A single tryptophan stands out on the otherwise largely polar surface considered here, part of Orf43 from the Pseudomonas prophage PssSM-03. The site is mostly helical, with acidic and basic side chains interspersed among a few hydrophobic ones.

Target sequence: MKTEEINFKMTWARCVDAQENVVRGQQRALESYDSRAASLAFGPYKLECFLERLKARYYSPWLKLEGIEAAKIYLINKHHWLPGAVKDVQKADLLLILHEELVDLSLSKEEFSPVHDWSQMQECYPKLLKSANIQE

The starting design was a 65-residue minibinder: NDDDDDEANAANKRLFSFLLRLAEIVFRTMVALNEKYGDEEAFNKALPLYIAIRQAMSEVDARIQ

Computed backbone of the complex, before any changes:
Amino acid sequence: MKTEEINFKMTWARCVDAQENVVRGQQRALESYDSRAASLAFGPYKLECFLERLKARYYSPWLKLEGIEAAKIYLINKHHWLPGAVKDVQKADLLLILHEELVDLSLSKEEFSPVHDWSQMQECYPKLLKSANIQE
Amino acid sequence: NDDDDDEANAANKRLFSFLLRLAEIVFRTMVALNEKYGDEEAFNKALPLYIAIRQAMSEVDARIQ
């Protein structure tokens, strides 16, 4: 069964692509265009990796979870909330809500590989590598 | 001079726009190869091209004033 694995390369590319409108709207800076795009994409990319881990953690044969649903379960359990407390949480809110989790998240070598391939020559790379918290 | 700089700047903006369109086409092709056709190998072969186009975009952008 090989249809359910996340494609990390595609996920990273989607995260970078999603930043185009923001990067084009920024004032020019010392960092290059692509370095700024990669920097902006890294948080959303960590979120996608985190959500995939949550979906796997909360797997069941009777309920297929989307990322946002898995995140809501995580938040309910973390804060000991009733489900109503997360009723209105949207996926767009998750970068802020889960900021600490994303800062602390240790990416695997496989998860970081597309980021490495993409950004290794960019000004942002040392910051992204450090923030990835990669464990051997 | 200023007029020559304006012409070069305009040319770089046009080149950036062209590269951006090219990157969009390659990206959509990569998505289709992977998700619609299940051709992950073709996707993996296209990815270096997409990355190269984006690096070119960044280099051209650095020349725009």

All structures and effects on binding described here came from computational prediction, and none was measured at the bench. Each trial made changes to the template, meaning the best binder so far, and was compared with it.

## Trial 1

Carrying Y50W and R54A, the binder was predicted to be weaker than the template. Helix 2 gained a larger ring and lost a positive charge. Neither version could be placed reliably on the target, so no contact explained the result.

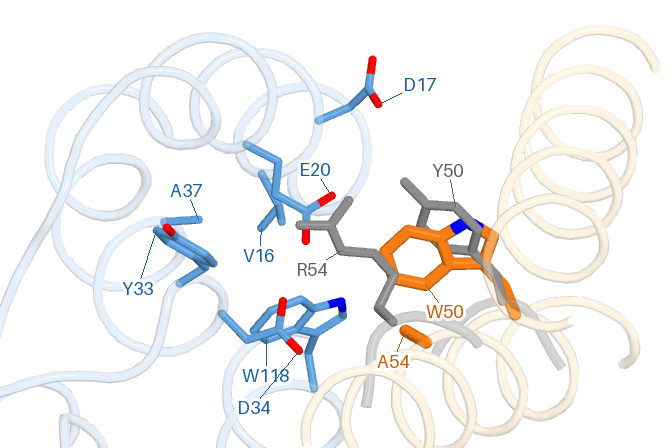
Binder changes R54A and Y50W near target E20, D34 and W118, with old side chains in gray, new ones in orange and target residues in blue. These views use one predicted model apiece and draw its polar contacts as dashes; the discussion ignores those that don't recur across predictions.

## Trial 2

Incorporating M30R, V31A and N34D was expected to reduce affinity. These changes made a stretch of helix 1 less hydrophobic and more charged. The binder's position remained uncertain, and so did the cause.

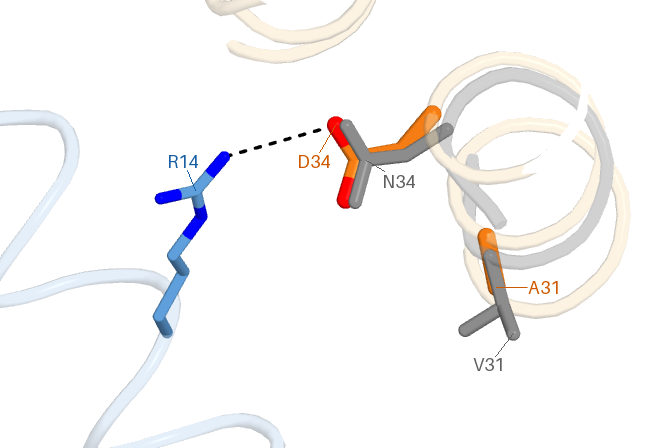
N34D and V31A near target R14, with the old binder laid onto the new pose.

## Trial 3

The R54Y, Q55H and D61W variant's predicted affinity decreased. Aromatic rings replaced charged or polar side chains along helix 2, without producing a dependable interface to interpret.

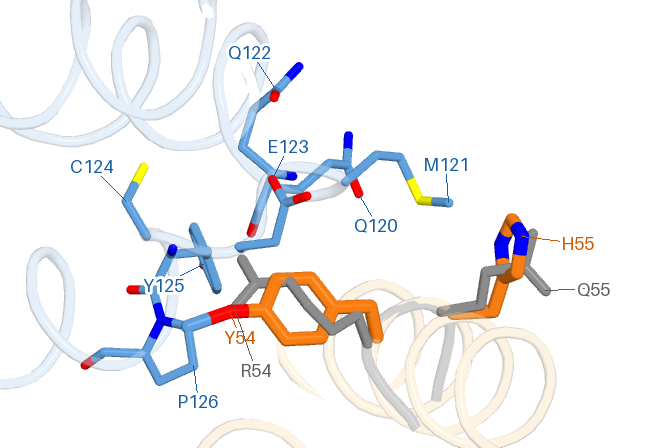
R54Y and Q55H beside target Q120 through P126, with the old binder laid onto the new pose.

## Trial 4

With E35N and Y50T in place, the binder was modelled as binding worse. Helix 1 lost an acid and helix 2 a ring. Again, neither design settled into a clear pose.

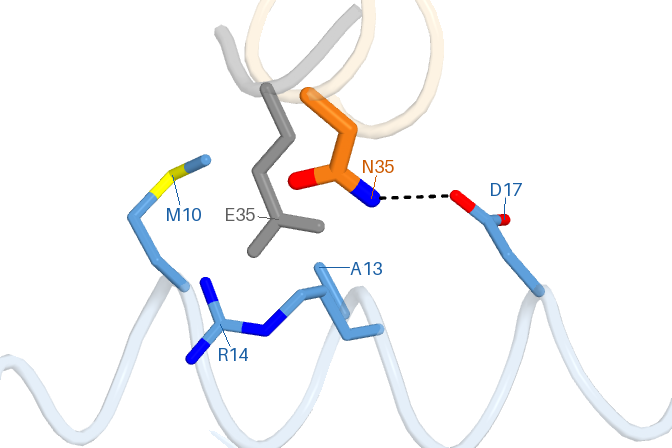
E35N near target M10, A13, R14 and D17, with the old binder laid onto the new pose.

## Trial 5

Against the target, N44T, R54F and D61F made for a worse predicted binder. A more hydrophobic helix 2 left the binding mode unresolved, and the starting design remained the template.

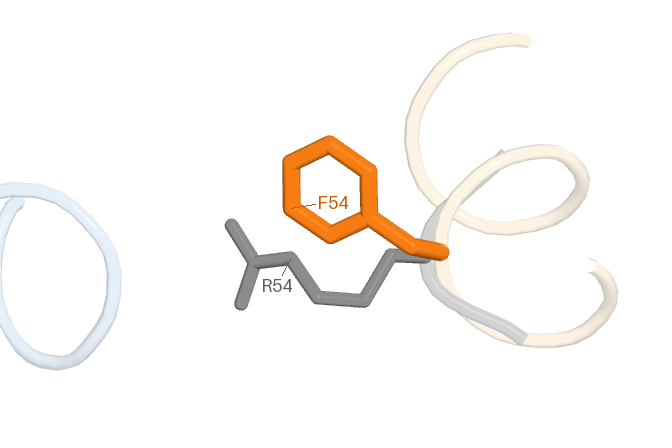
R54F, with the old binder laid onto the new pose and no target residue close enough to draw.

## Trial 6

Carrying N44D, D61E and A62G, the binder was predicted to be far stronger than the template, and it took up a well-defined pose. Early in helix 2, D44 formed a salt bridge with target K9. Near the other end, E61 paired with target R36, lay against target Y33 and hydrogen-bonded to that tyrosine's backbone. Binder G62 made no consistent contact.

The acids plausibly anchored both ends of the helix to basic residues, with glutamate reaching one carbon further than aspartate. No change was tested alone, so the credit could not be divided. All three were carried forward as the new template.

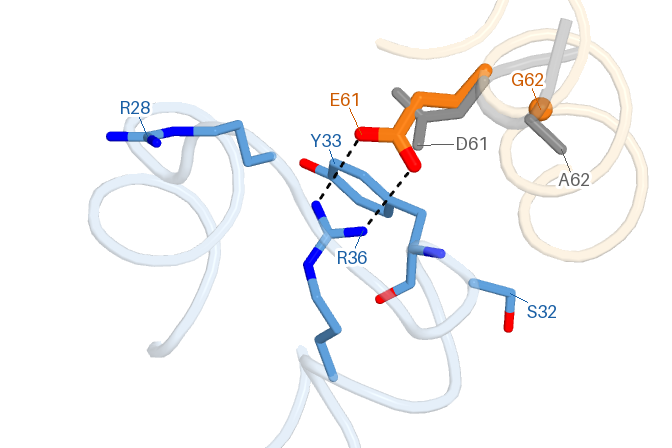
D61E and A62G near target R28, S32, Y33 and R36.

## Trial 7

Incorporating F27D, F43N and Y50T was expected to reduce affinity sharply. In the template, F27 on helix 1 covered target M10, A13, R14 and D17. On helix 2, F43 met target N7, K9 and M10, while Y50 rested on target W118. The variant had no reliable pose, probably because small polar groups could not replace the broad packing surfaces of these rings.

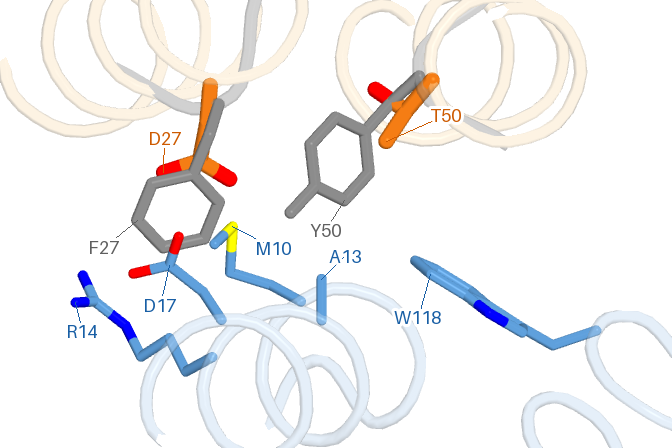
F27D and Y50T near target M10, D17 and W118, with the variant laid onto the template's pose.

## Trial 8

The V31W, I51M and E61W variant's predicted affinity fell steeply, although it still had a defined pose. V31 had touched target M10 and R14, whereas W31 kept only M10. M51 met target W118 as the isoleucine had. W61 lay against target R24, R28 and Y33 and made a backbone hydrogen bond to R28, giving up the salt bridge to target R36 and the hydrogen bond to Y33.

Elsewhere, binder F16 replaced L20 against target R24, S58 gained packing on target D34, and E35 lost its salt bridge to target R14. The added packing apparently did not repay the lost charge pairs.

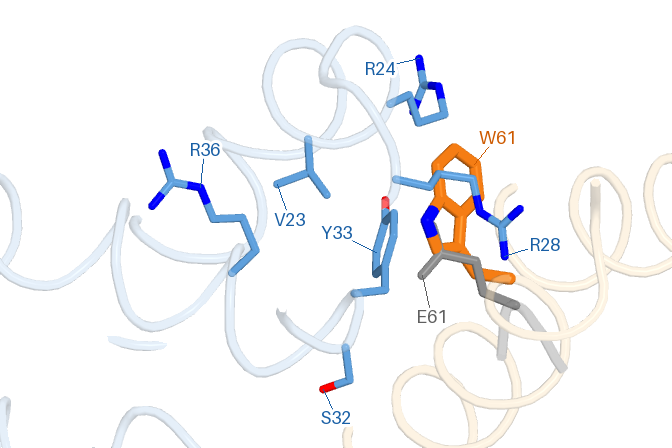
E61W among target R24, R28, Y33 and R36.

## Trial 9

With L20D and I51M in place, modelled binding was much worse and the pose became uncertain. L20 on helix 1 had leaned on target R24, and I51 on target W118. An aspartate might seem a natural partner for arginine, but it offers little nonpolar surface, which may have mattered more here.

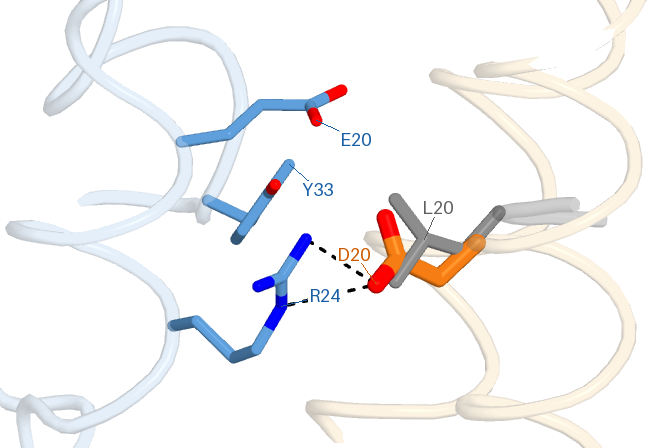
L20D near target E20, R24 and Y33.

## Trial 10

Against the target, L20D, L47I and E61W made for a far worse predicted binder, with no settled placement. The leucines had packed against target R24 and K9 respectively, and E61 had engaged target Y33 and R36. Disturbing that packing while removing a salt bridge probably weakened both ends of the interface.

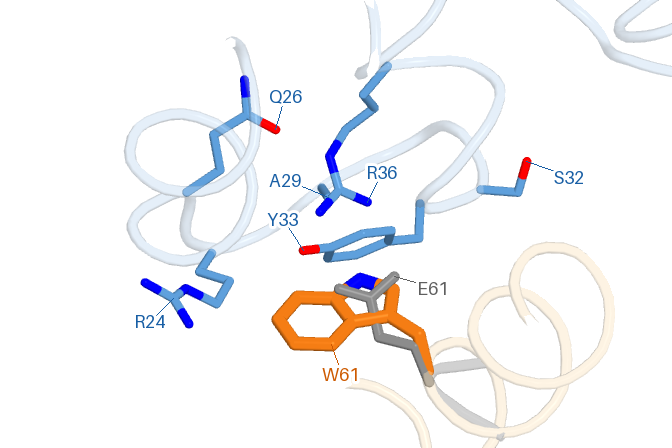
E61W near target R24, Y33 and R36, with the variant laid onto the template's pose.

## Trial 11

Carrying V31I and N34D, the binder was predicted to be far weaker and lost its defined pose. Late in helix 1, V31 had contacted target M10 and R14, while N34 had hydrogen-bonded to target N7 and touched N7 and M10. The changes added only a methyl group and a negative charge, and the contacts did not explain so large a loss.

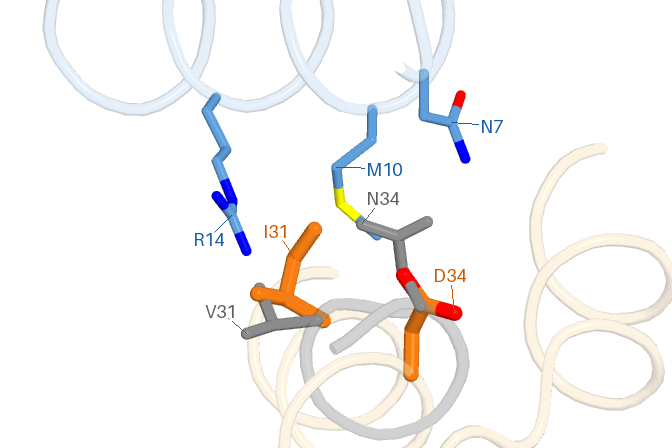
N34D and V31I beside target N7, M10 and R14.

## Trial 12

Incorporating F27E, Y50M and R54V was expected to lower affinity greatly, and no clear pose survived. Binder R54 had lain along target V16 and W118 while forming salt bridges with target E20 and D34. Valine has neither the reach nor the charge for that double role. The rings facing target M10 and W118 went at the same time, so any of these losses could have contributed.

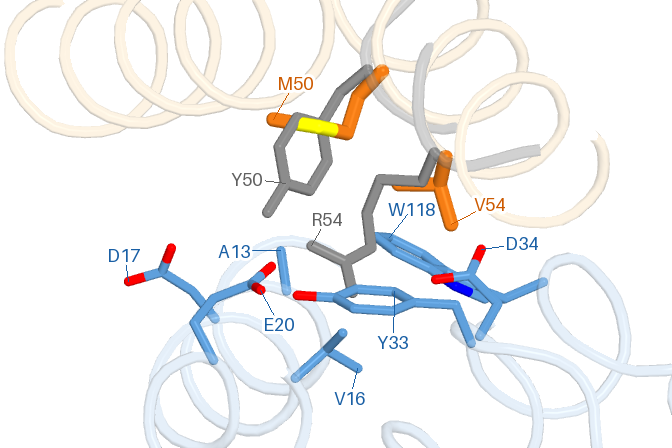
R54V and Y50M near target V16, E20, D34 and W118, with the variant laid onto the template's pose.

## Trial 13

The I51F, R54Y and E61K variant's computed affinity dropped markedly, leaving its position unresolved. A bulkier side chain replaced I51 beside target W118, tyrosine removed the positive partner of target E20 and D34, and lysine put a like charge where E61 had met target R36. Poorer charge matching along helix 2 was a likely factor.

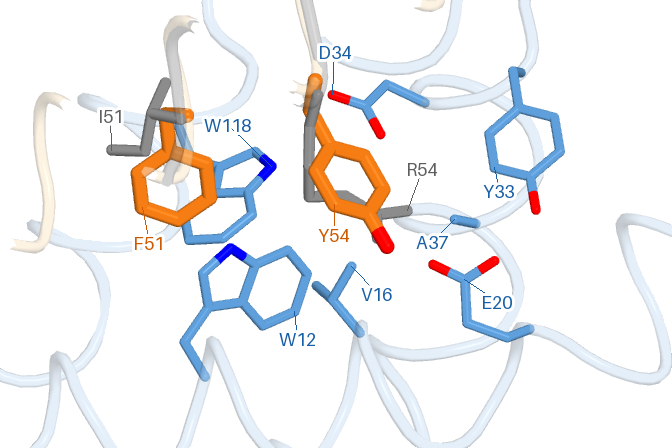
R54Y and I51F near target E20, D34 and W118, with the variant laid onto the template's pose.

## Trial 14

With F16D, F27V and Y50I in place, the binder was predicted to bind far worse and could not be placed with confidence. F16 on helix 1 had packed against target Y33, F27 against the target helix around A13, and Y50 against target W118. Valine and isoleucine kept the latter two positions hydrophobic, suggesting that ring size mattered, although the new charge at position 16 could also have been responsible.

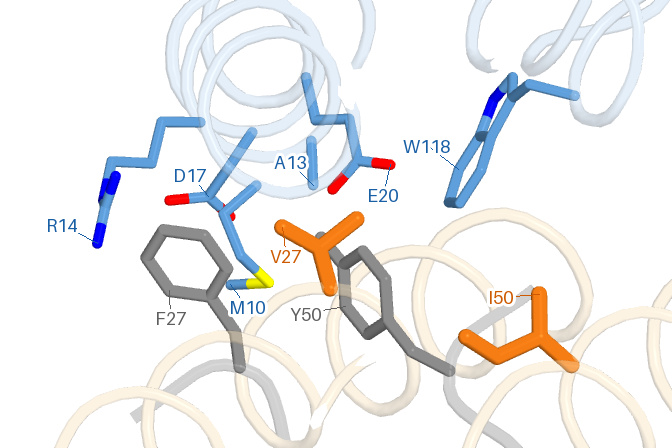
F27V and Y50I near target M10, A13, D17 and W118.

## Trial 15

Against the target, F16W and F43L made for a much poorer modelled binder, without a dependable pose. The ring beside target Y33 grew, and the one against target N7, K9 and M10 became a smaller aliphatic group. Both stayed hydrophobic, so shape probably mattered at one or both positions.

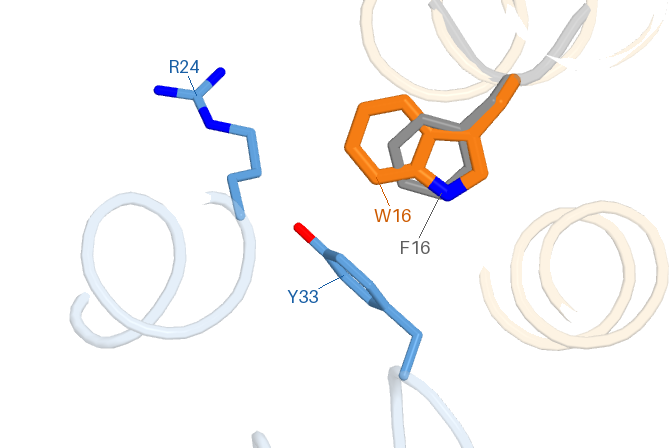
F16W near target R24 and Y33, with the variant laid onto the template's pose.

## Trial 16

Carrying F27K, M30W and S58Y, the binder was predicted to be much weaker, and its pose was uncertain. F27 and M30 had both packed against target M10, while S58 on helix 2 had hydrogen-bonded to the backbone of target D34. Lysine brought charge to a packing position, and the two large rings may have crowded the interface.

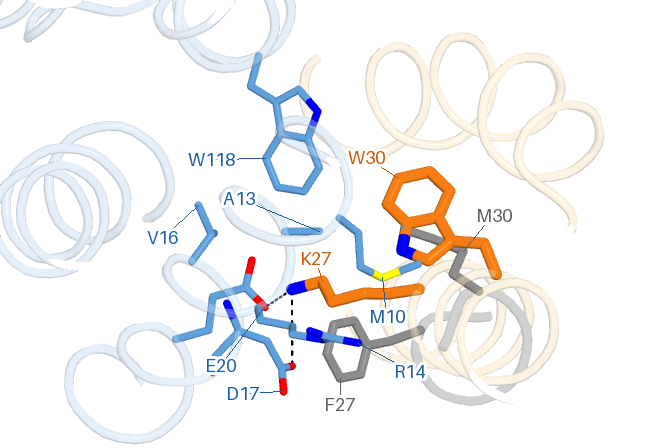
F27K and M30W near target M10, A13, R14 and D17.

## Trial 17

Incorporating F16D, E24Q and I51M was expected to cut affinity severely, with no trustworthy pose remaining. Binder E24 had only grazed target R24, whereas F16 and I51 had rested on target Y33 and W118 respectively. Losing the ring was the most drastic change chemically, but its effect was not isolated.

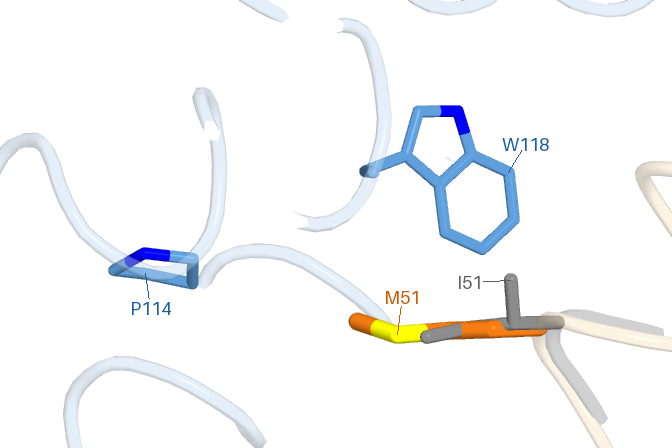
I51M beside target P114 and W118.

## Trial 18

The A23K and N34D variant's predicted affinity increased. A23, midway along helix 1, had made no lasting contact, but K23 reached target D17 and E20 and formed salt bridges with both. Binder D34 kept the asparagine's hydrogen bond to target N7 and its packing on target N7 and M10. Elsewhere, Y50 gained a hydrogen bond to target D17, R54 lost its salt bridge to target E20, and E61 lost its hydrogen bond to the backbone of target Y33.

A long, positive side chain suited this acidic patch and offered a plausible explanation, though the two changes were not separated. The result also showed that N34D, part of the loss in trial 11, could be accommodated in a different combination. Both changes entered the template.

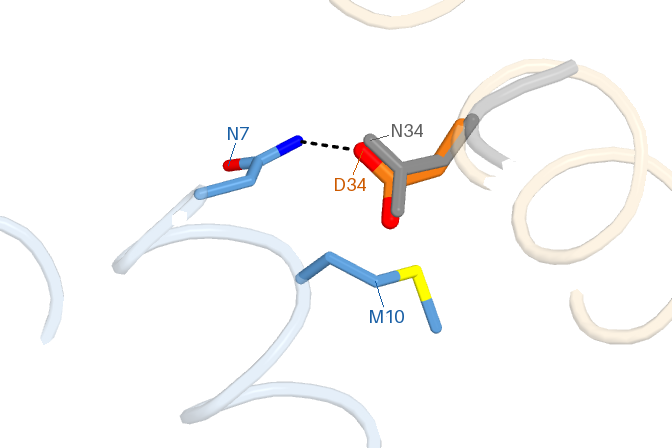
N34D beside target N7 and M10.

## Trial 19

With F16V and L20N in place, the binder was modelled as binding worse. V16 no longer held the contact with target Y33, and N20 touched only target R24, where leucine had also covered target E20. Binder R54 regained its salt bridge to target E20 but stopped packing against target D34. Reduced hydrophobic coverage by helix 1 probably accounted for the decline, and the changes were not kept.

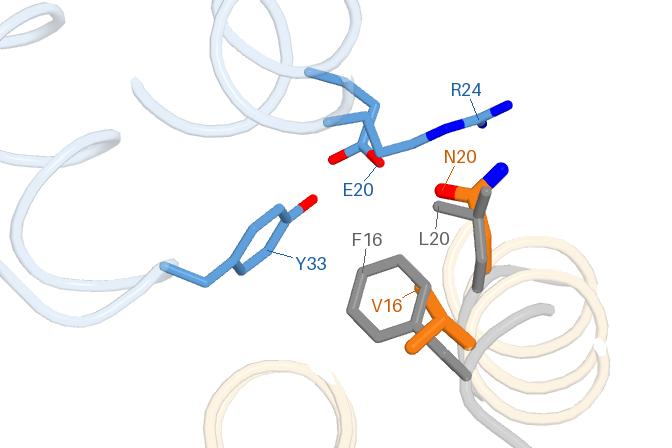
L20N and F16V near target E20, R24 and Y33.

## The resulting design

The best design came from trial 18. It carried A23K, N34D, N44D, D61E and A62G, had a confidently modelled interface, and was predicted to bind far better than the starting design.

Final sequence: NDDDDDEANAANKRLFSFLLRLKEIVFRTMVALDEKYGDEEAFDKALPLYIAIRQAMSEVEGRIQ

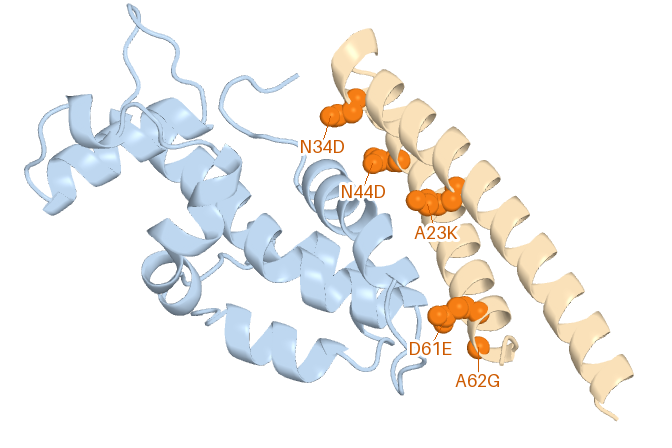
The whole final complex, with the target in pale blue, the binder in pale orange and side chains that differ from the start as orange spheres.

## What the target wants from a binder

The predictions favored hydrophobic packing around three target residues. Binder F27, M30, V31 and F43 gathered around target M10. Binder Y50, I51 and the long side chain of R54 met target W118, while binder F16 and M57 lay against target Y33. Leucines at binder positions 20 and 47 added packing against target E20 and R24, and target K9, respectively.

They also favored charges matched to each part of the site. Binder K23 and R54 supplied long, positive side chains to the acidic patch of target D17, E20 and D34. Binder acids E35, D44 and E61 paired with target R14, K9 and R36, in that order. Hydrogen bonds joined binder D34 to target N7, binder Y50 to target D17, and the small binder S58 to the backbone of target D34.

Because changes always came in groups, the evidence for any one position was indirect. The predictions went against combinations that replaced the rings at binder positions 16, 27, 43 or 50, made position 20 polar, enlarged positions 30, 31 or 58, exchanged I51, or removed the charge at 54 or 61. They favored preserving the shape of the hydrophobic face and placing complementary charges around it, on side chains long enough to reach their partners.